Our target is an Hpt domain-containing protein from Lentisphaerota: MVGIFPFDRDIWGAEKEGVAMKAEIRQYIVEELELDDEETIVMLLDSYTESLNKNLELLRESLQAGNITEAVGVAHAMKGASANIGAQPFFEVCRAIELVLKSGDVATGKKLLGDLLAMHEAFLREAL

We start from this antibody Fv, numbered sequentially along each chain: VH: EVQLVESGGGLVQPGRSLRLSCTTSGFTFSSLYMSWFRQAPGKGLEWVGFIRNKANGYTAEYAAFVKGRFTISRDDSRSIAYLQMTSLKPEDTAVYYCSRDNPRVPRFQYWGQGTLVTVSS VL: DILMTQTPLSLSVTPGQPASISCKSSQSSLEELLKISYYWYLQKPGQSPQLLIYEDVTFHSGVPERFSGSGSGTDFTLKIRRVEAEDVGVYYCMQNRKGIITFGQGTKVEIK

The two are predicted to dock like this:
């Protein structure tokens, strides 16, 4: 996981290694949102996954078309959804994409999208 | 439910020591970091420091004003965090809060009710 | 040392009217902004601080939709679209910079 994050966070490094992202989200739902019903947890994970799939496609398409304003909006929505479910690695990458695109650095935004796509692919393979 | 309860506050003379405790329940204490904050009467919030979990070596970080006078520690078997204060000064008079410091942000979502430390002759 | 300037320090608002509170610190490069996060807290009278907003994200449970945030890690704003009596208290901005925490001075919000 360390090699996927574009920006090291000094405070959280070693603890995040070796923990699957769906497990981190599950732990957040139980501990921070205080929801421990298994059906609810699975529903939230499935809903987030579906949102992630849809918005990643929109983000990729927007950047390919040069629609920077649209891409910023999609990254912002993904950032918000990730924060609300406790998907910190996705939050950080989406936050970075939003910031660099707002600054006009489209090249870095596309590079970060590549990182996000790799993270997403790994996420989809994780067990619920 | 997440609960944090600070204790150990009271009236102490300048130059003395005091240890505060933060007793926790309702979450996996050993996986989280723990932070301490303070608030002088009628003043704003101030961060004191935090302590990392076992996986990160129980290392701690402190605000500059601490200057080695305070030490944060933890007992994972009892789910308790501690703030050891030494060489207390009148300006250390404050309500002290603990907060769990969740590596899955936001960092300081849950706080205890606070414990008052009064440093006065 | 990064100083946080929170404005205003006191705000008296007619119920139903908007309120806006801002925080500023030294401008940072884009690279540094990626490592700086920000928060808004409300401390109601006699209570512990409660988290309102992490970055510009409003949480679904517990935080009314009338609260919104905007900005970056060094220049950010909290808005209350229509102030209600339960919103009184002291609002604090907070910056997290590589684990170092800095608070603004606080803004006391009162109903007039």

Every binding outcome here comes from a computed assessment of a predicted structure, and nothing is measured.

Our first mutant changes heavy Ser31 to Gly in CDR-H1, where the serine hydrogen-bonds to target Gln27. This variant is predicted to be a weaker binder than the starting design, our current lead. Glycine makes no lasting contact, so the missing hydroxyl is the likely cost.

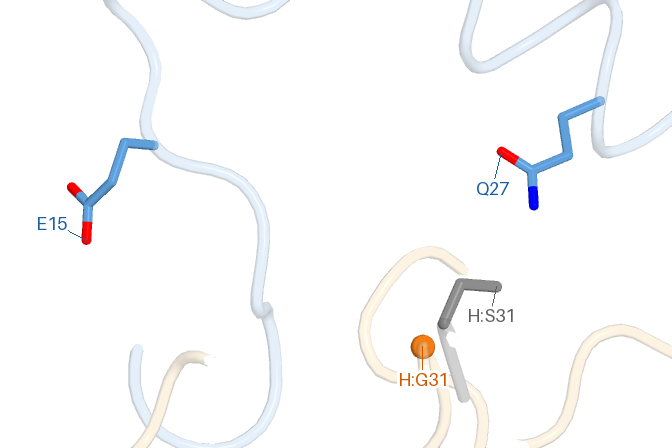
Heavy Ser31 to Gly near target Glu15 and Gln27, with the old side chain gray, the new orange and the target's residues blue. Here and below, any dashes link polar atoms that lie close in one sampled model; the text counts only contacts that most of the models share.

Next come heavy Asn53 to Arg, heavy Gln109 to Arg and light Leu34 to Val. Asn53 has no stable partner, Gln109 grazes target Tyr28 and Glu32, and Leu34 rests against target Phe7, Ala96 and Leu99 while its backbone bonds to Arg95. Carrying these, the binder is expected to bind far worse than the current lead. Arg53 brushes target Glu15 and Arg109 pairs with Glu32, but the pose shifts and the shorter valine loses target Phe7 and Leu99. Lost hydrophobic packing may outweigh the new salt bridge.

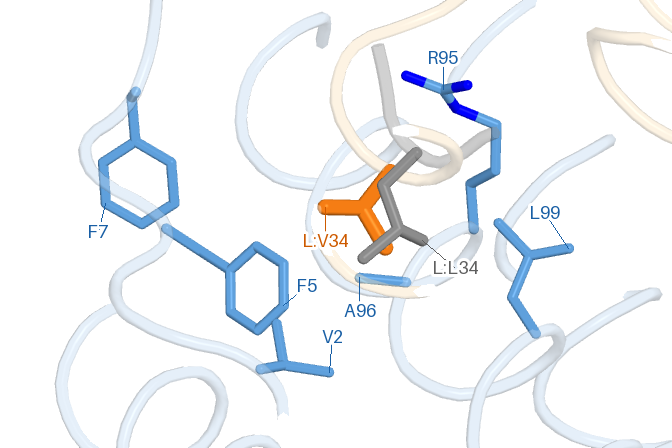
Light Leu34 to Val, with target Phe7, Arg95, Ala96 and Leu99.

Now take heavy Pro103 to Arg, heavy Arg104 to Ile and light Gly99 to Ser. Pro103 skims target Trp12, and Gly99 has no regular contact. Arg104 lies against target Glu24 and Gln27, hydrogen-bonding to the latter and pairing with Glu31. This variant probably binds much less strongly. It cannot be placed reliably on the target, leaving no new contacts to interpret.

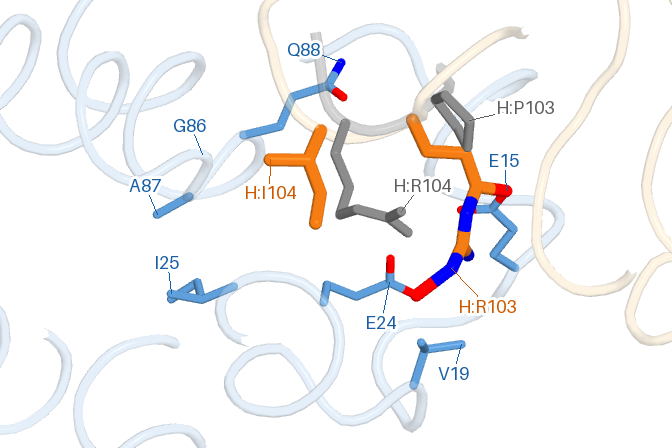
Heavy Arg104 to Ile and Pro103 to Arg, with target Glu15, Glu24 and Gln88.

What about light Gly99 to Ser alone, at that unengaged CDR-L3 position? Predicted affinity decreases relative to the current lead. Serine just reaches target Asp10, while heavy Arg104 sits near the like charge of target Lys16 and light Val57 loses target Ala83. The cost may therefore be indirect.

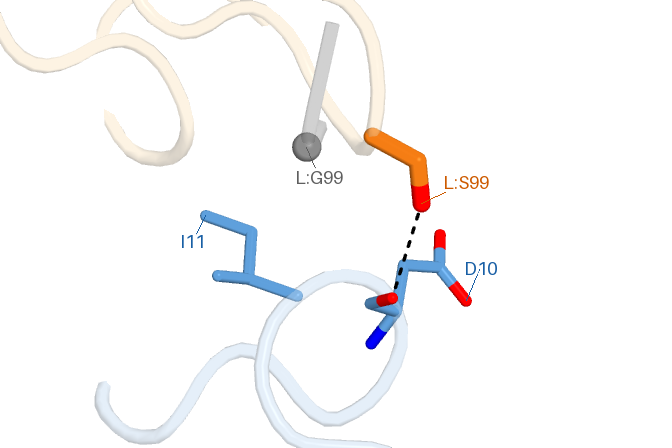
Light Gly99 to Ser, with target Asp10 and Ile11.

We turn to heavy Tyr33 to His, Val105 to Phe and Arg107 to Lys. Tyr33 leans on target Ile11 and bonds to its backbone, Val105 meets target Gln88, and Arg107 grazes Ile11. Together these substitutions greatly weaken modelled binding. Phe105 contacts target Gln88 and Phe91, but His33 and Lys107 hold nothing, and the shifted binder loses bonds to the target backbone at Glu31 and Glu32. We cannot single out a cause.

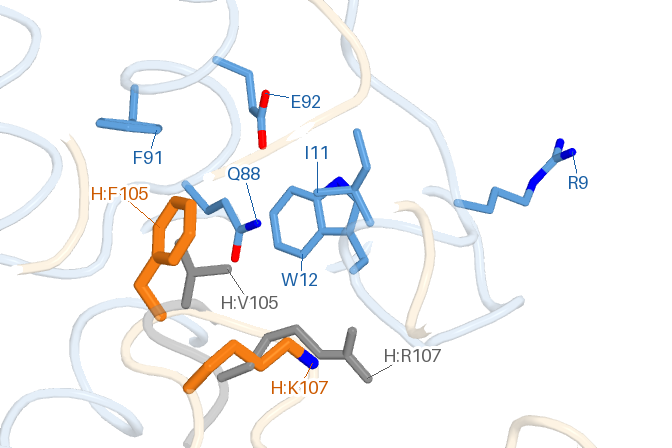
Heavy Val105 to Phe and Arg107 to Lys, with target Ile11, Gln88 and Phe91.

Heavy Asp101 to Tyr alters a CDR-H3 residue with no persistent target contact. This mutant outperforms the current lead in the prediction, and we carry it forward. Tyrosine only brushes target Ile11, so contacts explain little. Removing a negative charge from a loop facing several target glutamates may help.

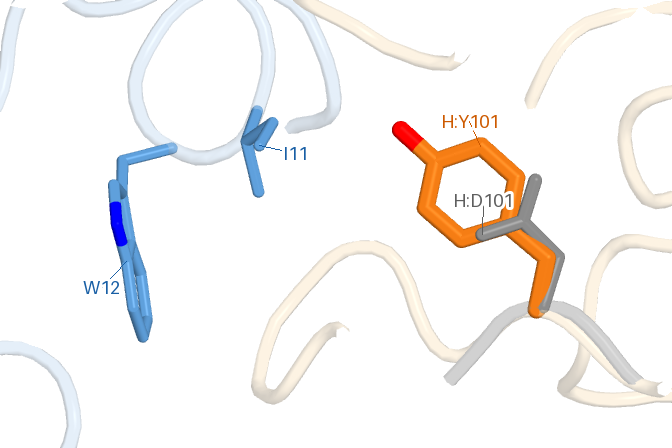
Heavy Asp101 to Tyr, with target Ile11 and Trp12.

Onto that go heavy Val105 to Phe, heavy Pro106 to Thr and light Asn96 to Phe. In this lead, Val105 touches target Tyr28, Pro106 touches target Gln88, and Asn96 is unengaged. The variant is a stronger predicted binder and becomes the current lead, with all three substitutions kept. Phe105 spreads across target Tyr28, Glu32 and Gly86, Thr106 hydrogen-bonds to target Gln88, and light Phe96 finds no partner. A broader ring and a new polar bond plausibly help, though their contributions are not separated.

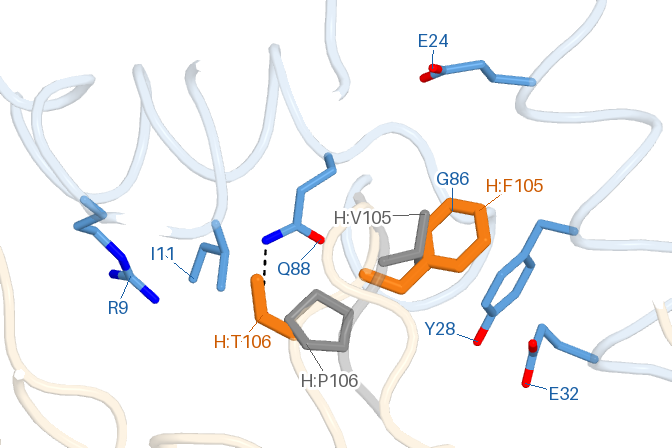
Heavy Val105 to Phe and Pro106 to Thr, with target Tyr28, Glu32, Gly86 and Gln88.

Consider heavy Tyr33 to His, heavy Arg104 to Pro and light Val57 to Asp. Tyr33 now skims target Asp10, Arg104 forms a salt bridge with target Glu24, and Val57 covers target Gly80 and Ala83. With these changes, the binder is expected to bind far worse than the current lead. No dependable pose emerges, though losing both a charge pair and a nonpolar contact could be responsible.

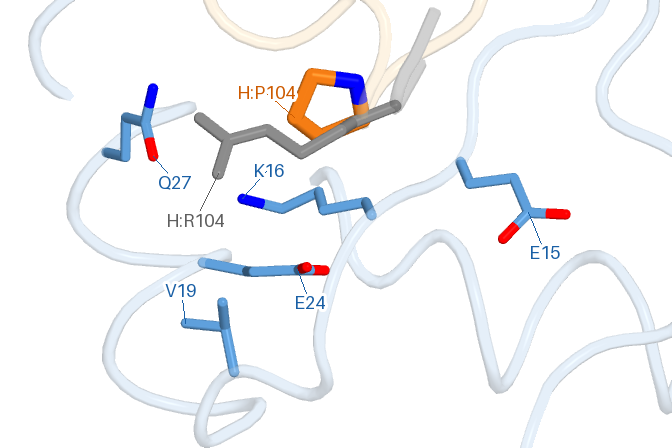
Heavy Arg104 to Pro, with target Glu15, Lys16, Glu24 and Gln27.

Another mutant combines heavy Arg104 to Pro and light Val57 to Asp with light Ser29 to Thr, at a CDR-L1 position without a stable contact. It probably binds much less strongly. Again the placement is uncertain, and suspicion falls on the two shared substitutions.

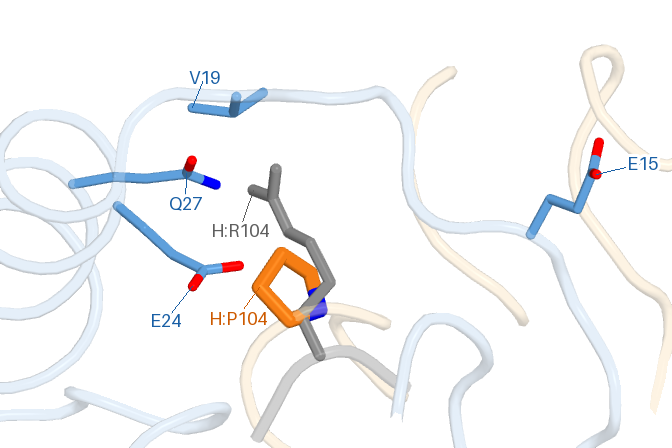
Heavy Arg104 to Pro, with target Val19, Glu24 and Gln27.

Heavy Arg107 to Glu reverses the charge of a CDR-H3 residue that hydrogen-bonds to the backbone of target Ala83. Computed affinity falls sharply against the current lead. There is no trustworthy pose, but glutamate cannot donate a bond to a backbone carbonyl, and nearby target Glu32 might repel it.

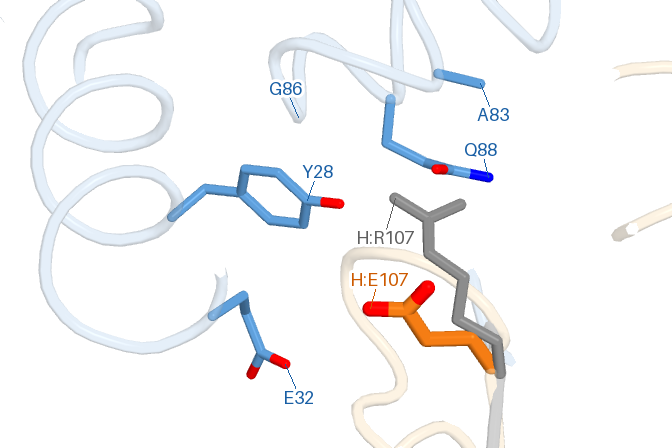
Heavy Arg107 to Glu, laid onto the earlier pose, with target Tyr28, Glu32 and Ala83.

Now we isolate light Val57 to Asp, where CDR-L2 covers target Gly80 and Ala83. The substitution greatly weakens predicted binding. Aspartate gains a salt bridge with target Lys79 but gives up the valine's packing, and heavy Arg107 loses its bond to target Ala83. This patch of small residues seems to need a nonpolar partner.

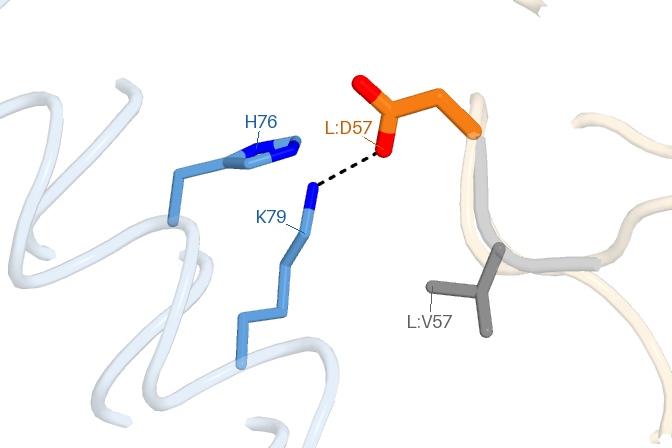
Light Val57 to Asp, with the old binder laid onto the new pose beside target His76 and Lys79.

Next are heavy Tyr101 to Ala, heavy Arg107 to Lys and light Thr58 to Ile. Tyr101 now has no lasting contact, Arg107 bonds to target Ala83, and the Thr58 backbone bonds to target Asn84. This mutant is predicted to underperform the current lead by a wide margin. Ala101 meets target Trp12, Lys107 bonds to target Tyr28 instead, and Ile58 scarcely reaches Asn84. The lost hydrogen bonds may matter, but the blame cannot be divided.

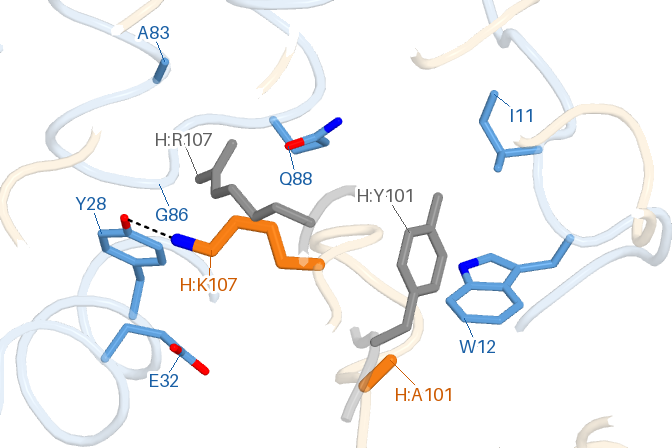
Heavy Arg107 to Lys and Tyr101 to Ala, with target Trp12, Tyr28 and Ala83.

Take heavy Arg104 to Ile alone, replacing the partner of target Glu24. The variant is modelled as a far weaker binder than the current lead. Isoleucine makes only glancing contacts, and heavy Thr28 loses its bond to target Glu31. A hydrocarbon side chain presumably cannot replace the attraction to glutamate.

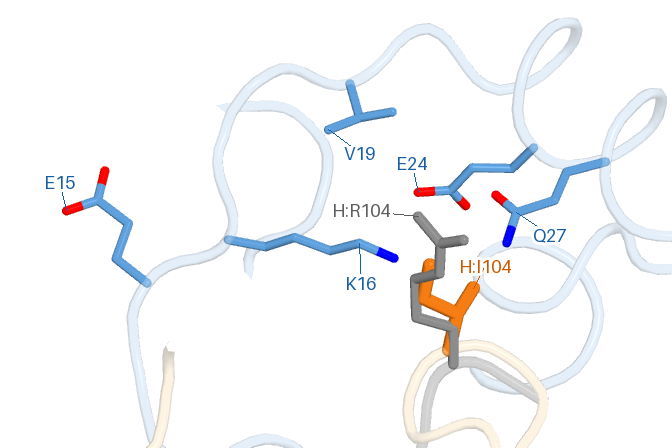
Heavy Arg104 to Ile, with target Glu15, Lys16 and Glu24.

Heavy Tyr110 to Lys replaces a CDR-H3 residue that lies against target Glu32 and hydrogen-bonds to both its backbone and target Glu34. Carrying lysine, the binder is expected to bind worse than the current lead. A salt bridge to Glu34 forms, but apparently does not repay the lost ring packing and backbone bond.

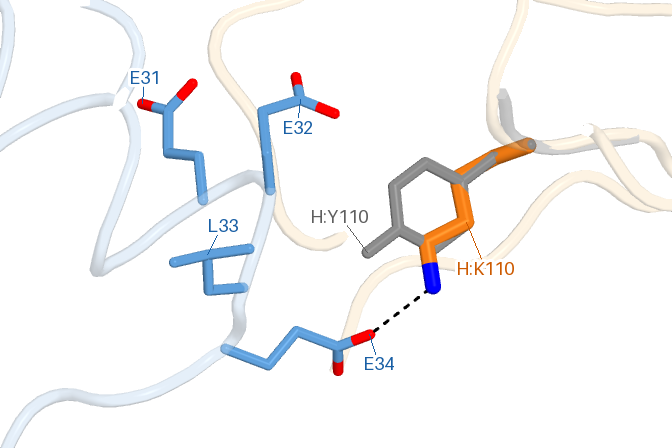
Heavy Tyr110 to Lys, with target Glu32 and Glu34.

Then we have heavy Arg52 to Thr, Asn53 to Ser and Thr106 to Leu. In CDR-H2, Arg52 is unengaged and Asn53 now bonds to target Glu15, while Thr106 in CDR-H3 bonds to target Gln88. The prediction is that this variant binds less strongly. Neither CDR-H2 replacement holds the target, and leucine merely grazes target Arg9, Gln88 and Glu92. Either lost hydrogen bond could contribute.

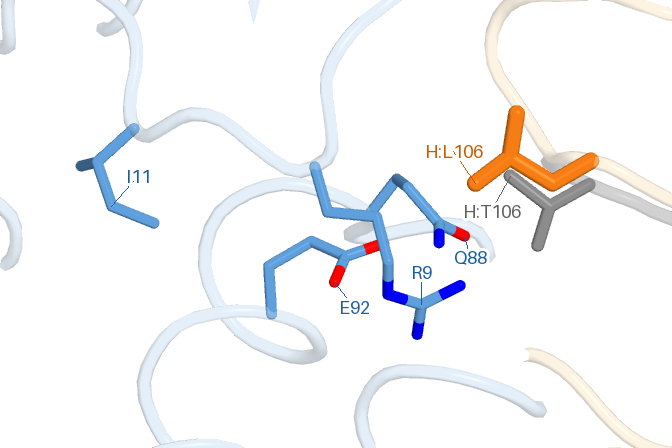
Heavy Thr106 to Leu, with target Arg9, Gln88 and Glu92.

What about heavy Arg104 to His, at the salt bridge with target Glu24? Predicted affinity decreases relative to the current lead. Histidine contacts target Glu15 and hydrogen-bonds to Glu24. Being polar but mostly uncharged, it may preserve part of arginine's role, which would explain why it costs less than isoleucine.

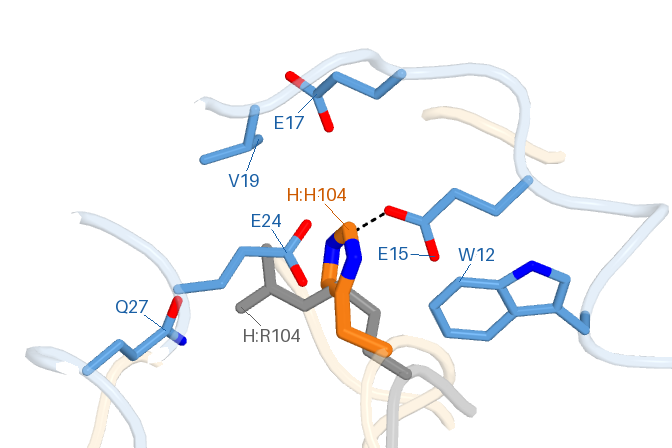
Heavy Arg104 to His, with target Glu15 and Glu24.

Light Glu55 to Ser changes a CDR-L2 residue that lies against target Phe91 and Arg95 and forms a salt bridge with the latter. The substitution weakens computed binding. Serine keeps the Phe91 contact but loses Arg95, suggesting that the charge pair matters.

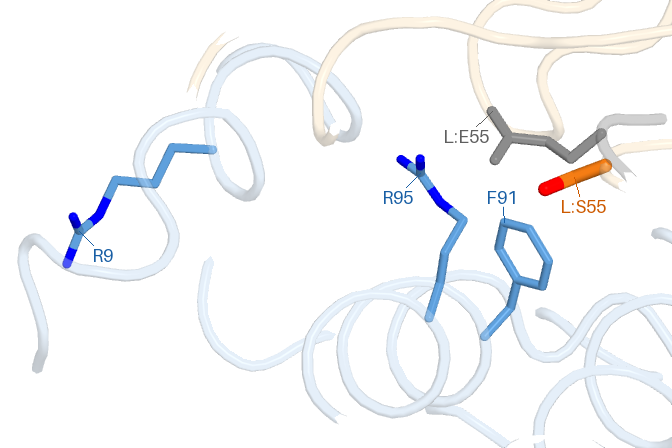
Light Glu55 to Ser, with target Arg9, Phe91 and Arg95.

The best design overall thus carries heavy Asp101 to Tyr, Val105 to Phe and Pro106 to Thr, plus light Asn96 to Phe: VH: EVQLVESGGGLVQPGRSLRLSCTTSGFTFSSLYMSWFRQAPGKGLEWVGFIRNKANGYTAEYAAFVKGRFTISRDDSRSIAYLQMTSLKPEDTAVYYCSRYNPRFTRFQYWGQGTLVTVSS VL: DILMTQTPLSLSVTPGQPASISCKSSQSSLEELLKISYYWYLQKPGQSPQLLIYEDVTFHSGVPERFSGSGSGTDFTLKIRRVEAEDVGVYYCMQFRKGIITFGQGTKVEIK

It is predicted to bind better than the starting design, with moderate confidence in its interface.

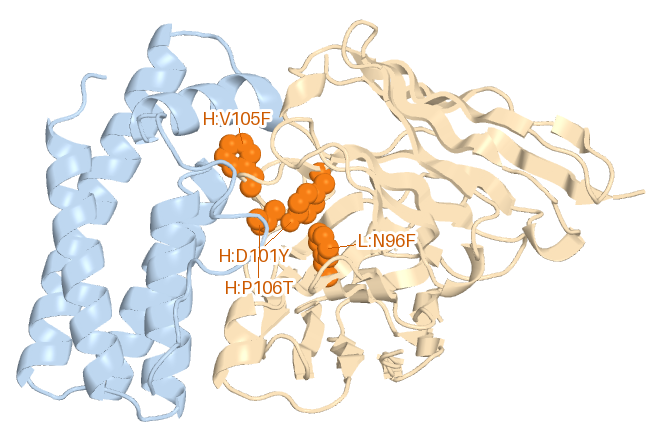
The whole final complex, target pale blue and binder pale orange, with side chains that differ from the start as orange spheres.

So what does this target want? Facing its acidic stretch, the predictions favor a positively charged CDR-H3, with heavy Arg104 at target Glu24, heavy Arg100 at Glu32, and the ring and hydroxyl of heavy Tyr110 at Glu32 and Glu34. Heavy Arg107 supplies a donor to the target backbone at Ala83. Tyrosine is preferred to aspartate at heavy 101. Aromatic heavy Phe105 against target Tyr28 and polar heavy Thr106 at Gln88 are supported as a group with light Phe96.

From the light chain, the predictions favor acidic Glu55 at target Arg95 and nonpolar Val57 over target Gly80 and Ala83. Less directly, they support leucines at light 30 and 34 around target Leu99. They argue against removing the charge at heavy 104, reversing it at heavy 107, or trading close packing for a new salt bridge.